Minibinder design against a beta family protein from Enterobacteriaceae

Target sequence: MSQHQYYPQLKWKPAEYESLMLLDQTTLSGFTPIITIPDIDWDYENECYKKSLSSYLSDFGINLAASWKANRPVLLDVKYLDKHGSSRHHPLDMCIQDARVNGKEIIPVVSPAYSTNYIHAVQRNLINGLAISITPQTWHQFTSLVNHLNIHPK

Starting binder: DEELFIIIPKGGNEIYLLFPPGFSEEFRNKLIKLVLEILADDDGDLDDYEIKYTDNFVYIYRRKKK

Structure prediction before any mutation:
């Protein structure tokens, strides 16, 4: 009987990622989280986001290392932060670099509907592999995404 | 909207397809075919791969060879 990995989806909020610290090694061996980082909160009184992108992400790597005790990579989706980044300073690059400084590895999540900046950030960060998110509405774009990412085997 | 995931860890020997409940078998088979074309592009030898099915999970891996 073979054991396979489960990939539960997890929002990157303290209540959810701190719960990972409570899991025993048997439970940790059985799954890998798909982490989605929520958008930065909007300040309605001042009509701006409550934090800069860099401030919002400053503790990501430390908190990942404190909460995810397994050695295998987690999957990470930063789709809600894409609008705060640029082609040179993308939130995906920031998270992956910060995780690595703290001894943790990431597999990026991408979808056909994501921006060119996001897809280029994924292309720069394929060292641990790739995860593609699709829906019935985006399935027809799968081939175009594969071609854009240039992930054809040799 | 129910998301599915195609997970390709480094090394290229394993691919995981995660399907939401009630996912159509026809679409699943089309996706598996497309994924295998990506893996076997160098010579098209699909016999190098093994497929294991569960309820919501398809595991594709490359058989060891010389």
């Amino acid at each position: 009987m073979s054991q396979h990995q489960y990939y539960p989806q997890l929002k990157w909020k303290p209540a959810e990622y701190e719960s990972l610290m409570l899991l025993d090694q048997t439970t940790l061996s059985g799954f890998t989280p798909i982490i989605t980082i929520p958008d930065i909160d909007w300040d309605y009184e001042n009509e701006c986001y409550k934090k800069s992108l860099s401030s919002y992400l400053s503790d990501f790597g430390i908190n990942l290392a404190a909460s995810w005790k397994a050695n295998r990579p987690v999957l990470l989706d930063v789709k809600y932060l894409d609008k705060h980044g640029s082609s040179r300073h993308h939130p995906l690059d920031m998270c992956i670099q910060d995780a690595r400084v703290n001894g943790k590895e990431i597999i990026p999540v991408v979808s056909p509907a994501y921006s060119t900046n996001y897809i280029h950030a994924v292309q720069r960060n394929l060292i641990n592999g790739l995860a593609i998110s699709i829906t019935p509405q985006t399935w027809h774009q799968f081939t175009s995404l594969v071609n854009h990412l240039n992930i054809h085997p040799k | 909207d129910e998301e599915l995931f195609i997970i390709i860890p480094k090394g290229g020997n394993e691919i995981y397809l995660l399907f939401p409940p009630g996912f159509s078998e026809e679409f699943r088979n089309k996706l598996i075919k497309l994924v295998l074309e990506i893996l076997a592009d160098d010579d098209g030898d699909l016999d190098d791969y093994e497929i294991k099915y569960t309820d919501n999970f398809v595991y594709i891996y490359r058989r060891k060879k010389k």

All structures and effects here come from computed models of the complex, not from measurement.

1. Alanine in place of Leu34 and glutamine in place of Lys52 in the binder produce equivalent predicted binding to the parent, here the starting design. The small alanine only grazes target Trp139 and Phe142, which the leucine lay against. New contacts, including a hydrogen bond from binder Gln52 to target His4, may compensate. Neither edit is kept.

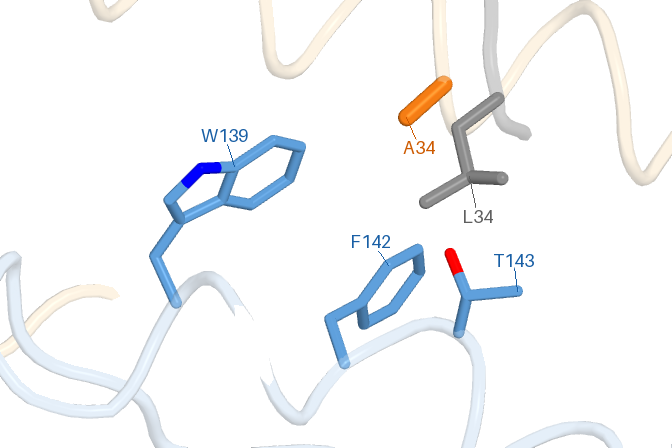
Alanine in place of binder Leu34 near target Trp139, Phe142 and Thr143, with the old side chain gray, the new one orange and target residues blue. The close-ups each come from a single predicted structure, whose polar contacts are dashed; a bond that most other predictions lack is treated as absent in the text.

2. Leucine in place of both Pro9 and Asp41 yields a binder predicted to grip the target about as firmly as the parent. Binder position 9 stays marginal and Leu41 settles against target His152, while binder Lys10 loses its backbone hydrogen bond to target Asn128. The parent stays.

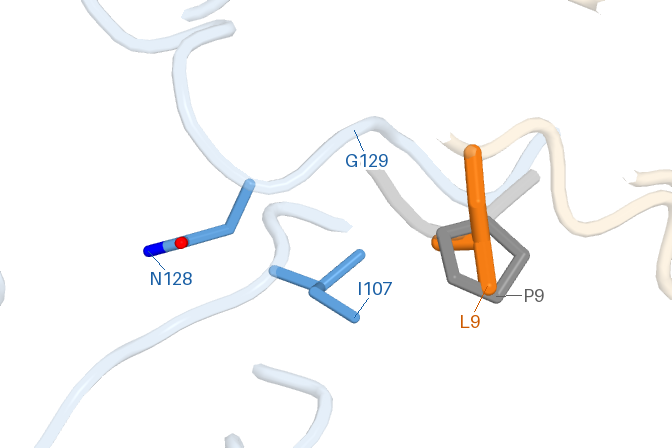
Leucine in place of binder Pro9, with target Ile107, Asn128 and Gly129.

3. Tyrosine in place of the binder's Phe5, with arginine in place of Thr54, is a predicted improvement on the parent. The ring on the first strand still lies against target Gln9, Ile34, Val109 and Ser133, and its new hydroxyl hydrogen-bonds to that glutamine. Tyrosine plausibly suits this partly greasy, partly polar site, though binder Arg54 also reaches target His4 and may contribute. This design becomes the parent.

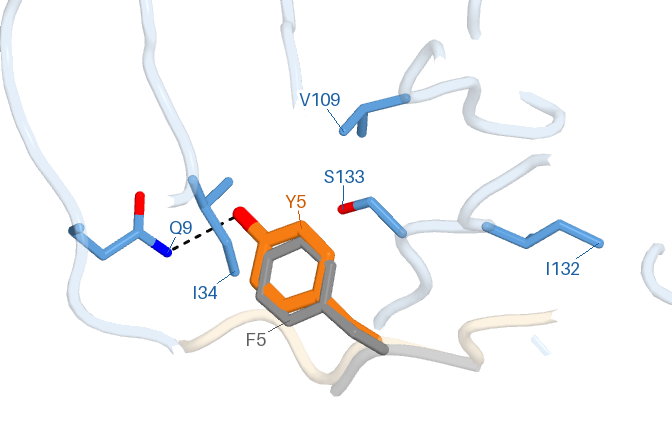
Tyrosine in place of binder Phe5, with target Gln9, Ile34, Val109 and Ser133.

4. Should the binder carry valine in place of Tyr5, lysine in place of Ile8 and glutamine in place of Phe23, its predicted affinity falls sharply. The model finds no reliable placement for it. The edits remove the ring beside target Gln9, add a charge where the first strand pairs with target Leu130, and replace the ring that touched target Pro136. Their effects cannot be separated, and all are dropped.

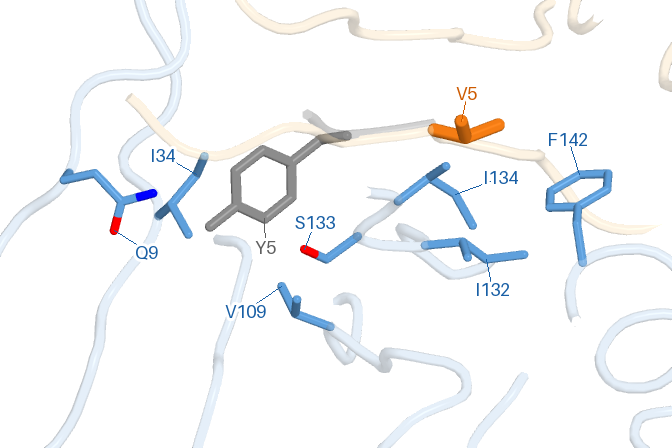
Valine in place of binder Tyr5, with target Gln9, Ile34, Val109 and Ser133.

5. The short version for aspartate in place of the binder's Glu3, methionine in place of Ile6 and asparagine in place of Asp42: likely worse binding. Salt bridges to target Lys79 and Lys154 disappear. Binder Met6 keeps the backbone bond to target Ile132 and the contact with Phe142 but leaves Ile134, perhaps fitting less snugly than the branched isoleucine. The parent stays.

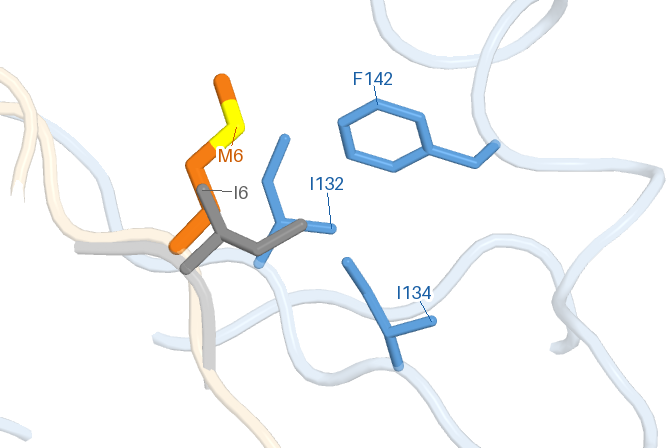
Methionine in place of binder Ile6, with target Ile132, Ile134 and Phe142.

6. With threonine in place of Asp42 and serine in place of Phe57, the binder shows rough parity with the parent in predicted affinity. It gives up the salt bridge to target Lys154 and the ring's contacts with target His4 and Tyr6, which suggests that neither is essential. The edits are not kept.

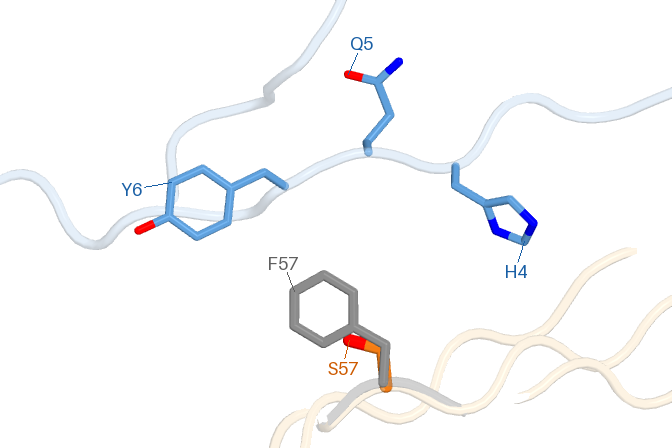
Serine in place of binder Phe57, with target His4, Gln5 and Tyr6.

7. Glutamate in place of Leu4, tyrosine in place of Phe27 and glutamate in place of Asp42 in the binder produce much looser predicted binding. Binder Glu4 keeps its backbone bond to target Ile134 but loses the side-chain contact. Binder Tyr27 still meets target Trp139, and Glu42 trades target Lys154 for His152. Since round 6 tolerates losing that salt bridge, a charge beside the hydrophobic isoleucine is the likelier cause, though it is not tested alone. The parent stays.

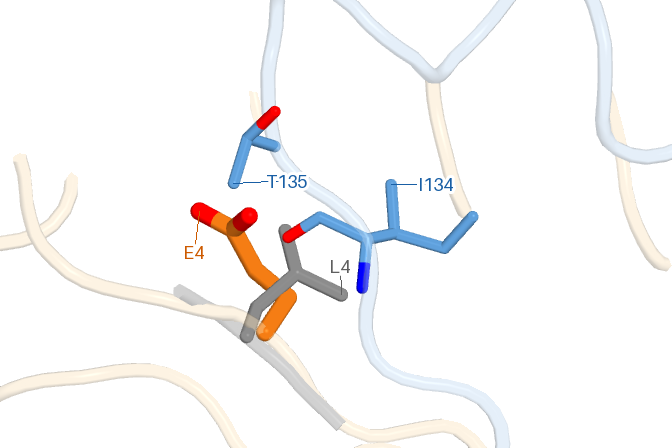
Glutamate in place of binder Leu4, with target Ile134 and Thr135.

8. Valine in place of Leu31 and tryptophan in place of Ala40 yield a binder predicted to grip the target more firmly than the parent. Both sit on the binder's helix. Position 31 switches from target Ile134 to Trp139, and the tryptophan reaches target Pro153, where alanine had no lasting contact. A broad ring against proline could bury useful surface, but either edit may be responsible. Both are carried forward.

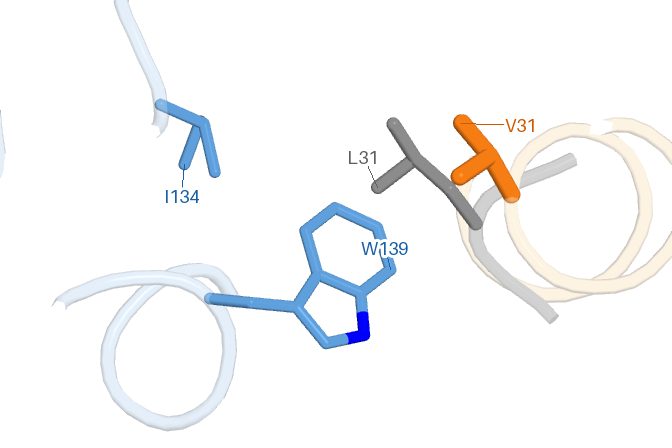
Valine in place of binder Leu31, with target Ile134 and Trp139.

9. Alanine in place of the binder's Lys10, lysine in place of Leu34 and valine in place of Ile38 amount to a predicted improvement on the parent. Binder Ala10 keeps the backbone bond to target Asn128 but leaves Ile127. Binder Lys34 touches target Trp139 but no longer Phe142, and Val38 holds the isoleucine's contacts with target Phe142, Thr143 and Val146. These contacts do not explain the gain. This design is the new parent.

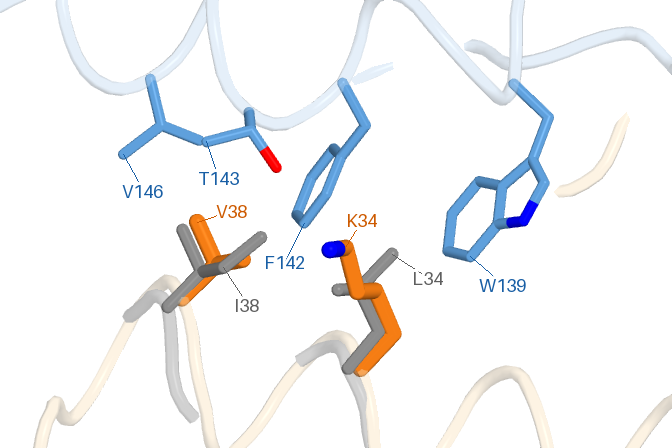
Valine in place of binder Ile38 and lysine in place of Leu34, with target Trp139, Phe142, Thr143 and Val146.

10. Should the binder carry arginine in place of both Glu3 and Lys52, and alanine in place of Val38, its predicted affinity holds about steady. Binder Arg3 turns the salt bridge with target Lys79 into a meeting of like charges, perhaps offset by a hydrogen bond to target Ser133 and contact with Thr135. Binder Ala38 retains only target Phe142, and position 52 leaves target His4. None is kept.

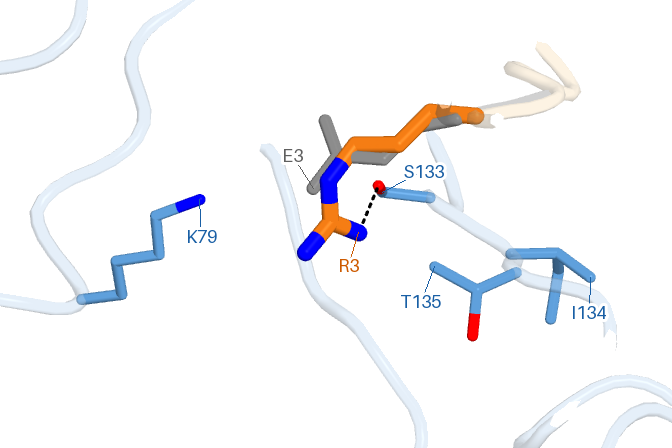
Arginine in place of binder Glu3, with target Lys79, Ser133 and Thr135.

11. The short version for valine in place of the binder's Phe23, phenylalanine in place of Tyr49 and arginine in place of Tyr61: likely better binding. None of the new side chains holds a target contact, and of the old ones only Tyr61 brushed target Gln3 and His4. The effect may be indirect: binder Gly12 gains a backbone bond to target Lys154 and binder Ile8 meets target Ile151, although other contacts lapse. All three edits are carried forward.

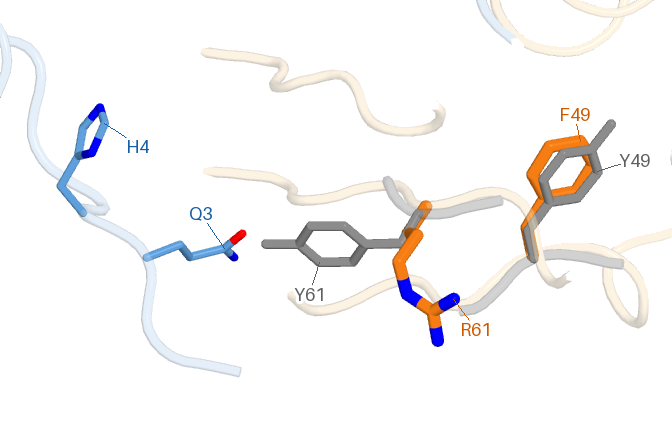
Arginine in place of binder Tyr61 and phenylalanine in place of Tyr49, with target Gln3 and His4.

12. With arginine in place of Tyr53 and leucine in place of Phe57, the binder's predicted affinity is about level with the parent's. Position 53 stays off the interface, and leucine covers target Gln5 and Tyr7 as the ring did, so aromaticity seems unnecessary there. The parent stays.

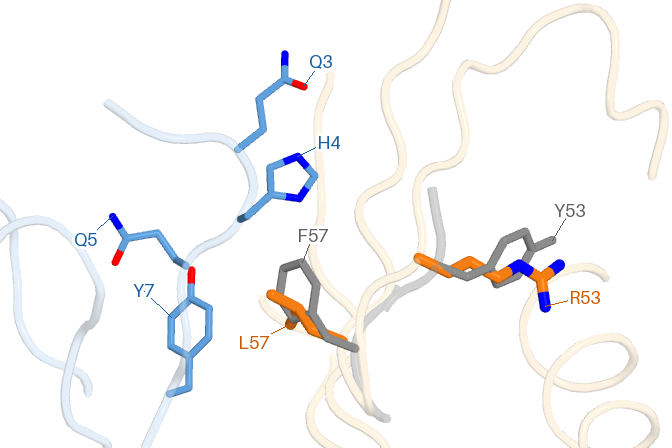
Leucine in place of binder Phe57 and arginine in place of Tyr53, with target Gln3, His4, Gln5 and Tyr7.

13. Aspartate in place of Glu3, asparagine in place of Leu18 and methionine in place of Phe57 in the binder produce equivalent predicted binding. The shorter acid exchanges the salt bridge with target Lys79 for a hydrogen bond to Ser133, so that loss alone probably does not explain round 5. Binder Asn18 bonds to the backbone of target Tyr7 instead of nestling against the residue, and binder Met57 touches target Tyr6 and Tyr7. The edits are dropped.

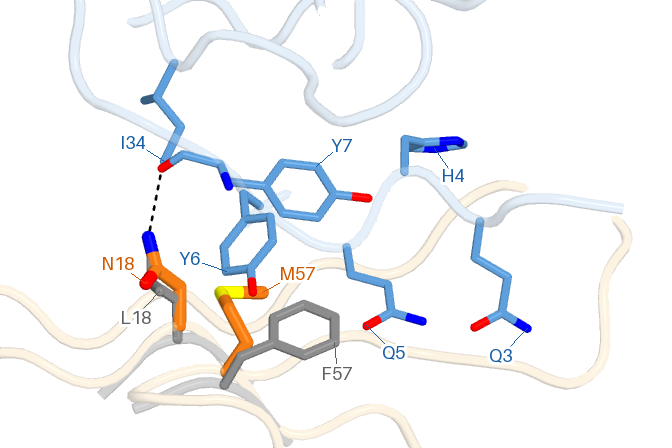
Methionine in place of binder Phe57 and asparagine in place of Leu18, with target Gln5, Tyr6 and Tyr7.

14. Asparagine in place of Glu2 and valine in place of Ile15 yield a binder expected to hold the target about as firmly as the parent. Neither position had a lasting contact, and the asparagine only skims target Ile134 through Gln137. The parent stays.

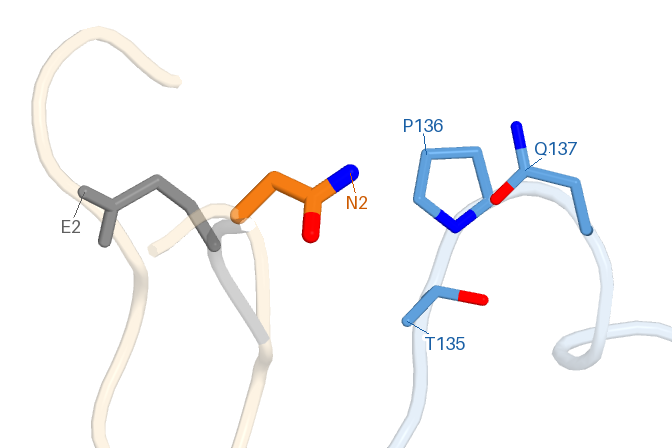
Asparagine in place of binder Glu2, with target Thr135, Pro136 and Gln137.

15. Asparagine in place of the binder's Glu2, now with lysine in place of Arg63, brings no clear predicted change. The asparagine skims the same target stretch, and binder position 63 remains a positive loop residue without a partner. Neither edit is kept.

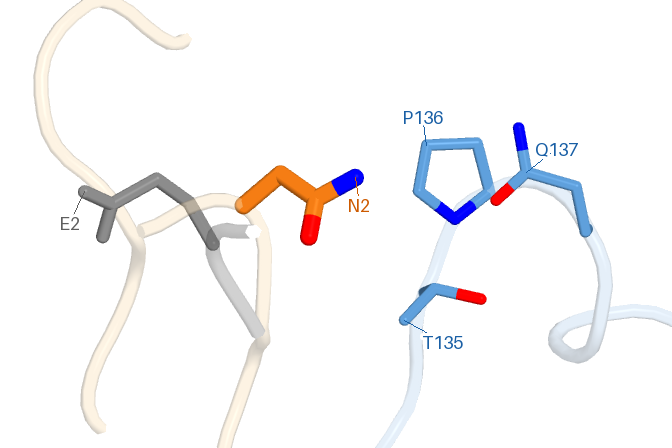
Asparagine in place of binder Glu2, beside target Thr135, Pro136 and Gln137.

16. Should the binder carry tryptophan in place of Tyr5, glutamate in place of Ile8 and proline in place of Ala10, its predicted affinity falls. The tryptophan keeps the contacts with target Ile34, Val109 and Ser133 but loses the bond to Gln9. The glutamate exchanges hydrophobic contact with target Leu130 and Ile151 for a hydrogen bond to His152. Proline has no backbone NH to donate, and the bond to target Asn128 disappears. Any of these could contribute, and the parent stays.

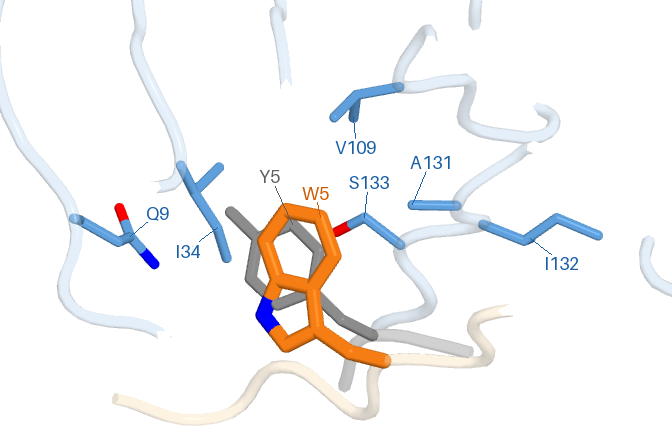
Tryptophan in place of binder Tyr5, with target Gln9, Ile34, Val109 and Ser133.

The best design is that of round 11, which also carries the edits of rounds 3, 8 and 9. It has a confidently modelled interface and is predicted to bind far better than the starting binder.

Final binder: DEELYIIIPAGGNEIYLLFPPGVSEEFRNKVIKKVLEVLWDDDGDLDDFEIKYRDNFVYIRRRKKK

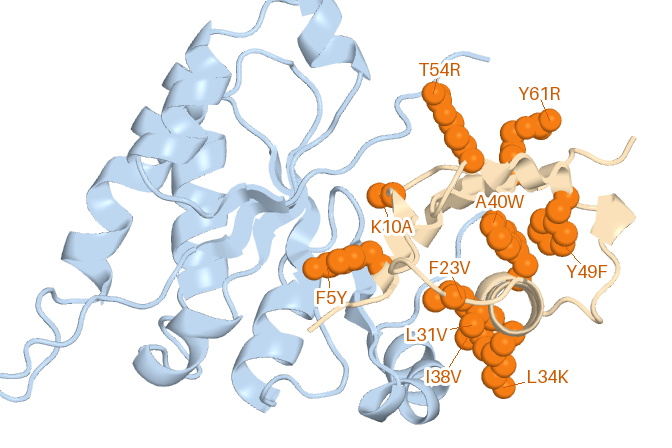
The final complex, with the target pale blue, the binder pale orange and side chains that differ from the start as orange spheres.

The predictions favor a binder strand that pairs with the target's, with backbone bonds from binder positions 4, 6, 8 and 10 to target Ile134, Ile132, Leu130 and Asn128. They favor hydrophobic side chains at binder positions 4, 6 and 8, with Ile7 against target Tyr7 and Leu75, and tyrosine at 5 to reach target Gln9. On the binder's helix, the preferred design sets valines at 31, 35 and 38 against the target's hydrophobic patch of Trp139, Phe142 and Val146, and tryptophan at 40 against target Pro153. Binder positions 2, 3, 34 and 57 appear tolerant, and the salt bridges dispensable. The edits to avoid, each seen only in combination, are charges at binder positions 4 or 8, valine or tryptophan at 5, methionine at 6 and proline at 10.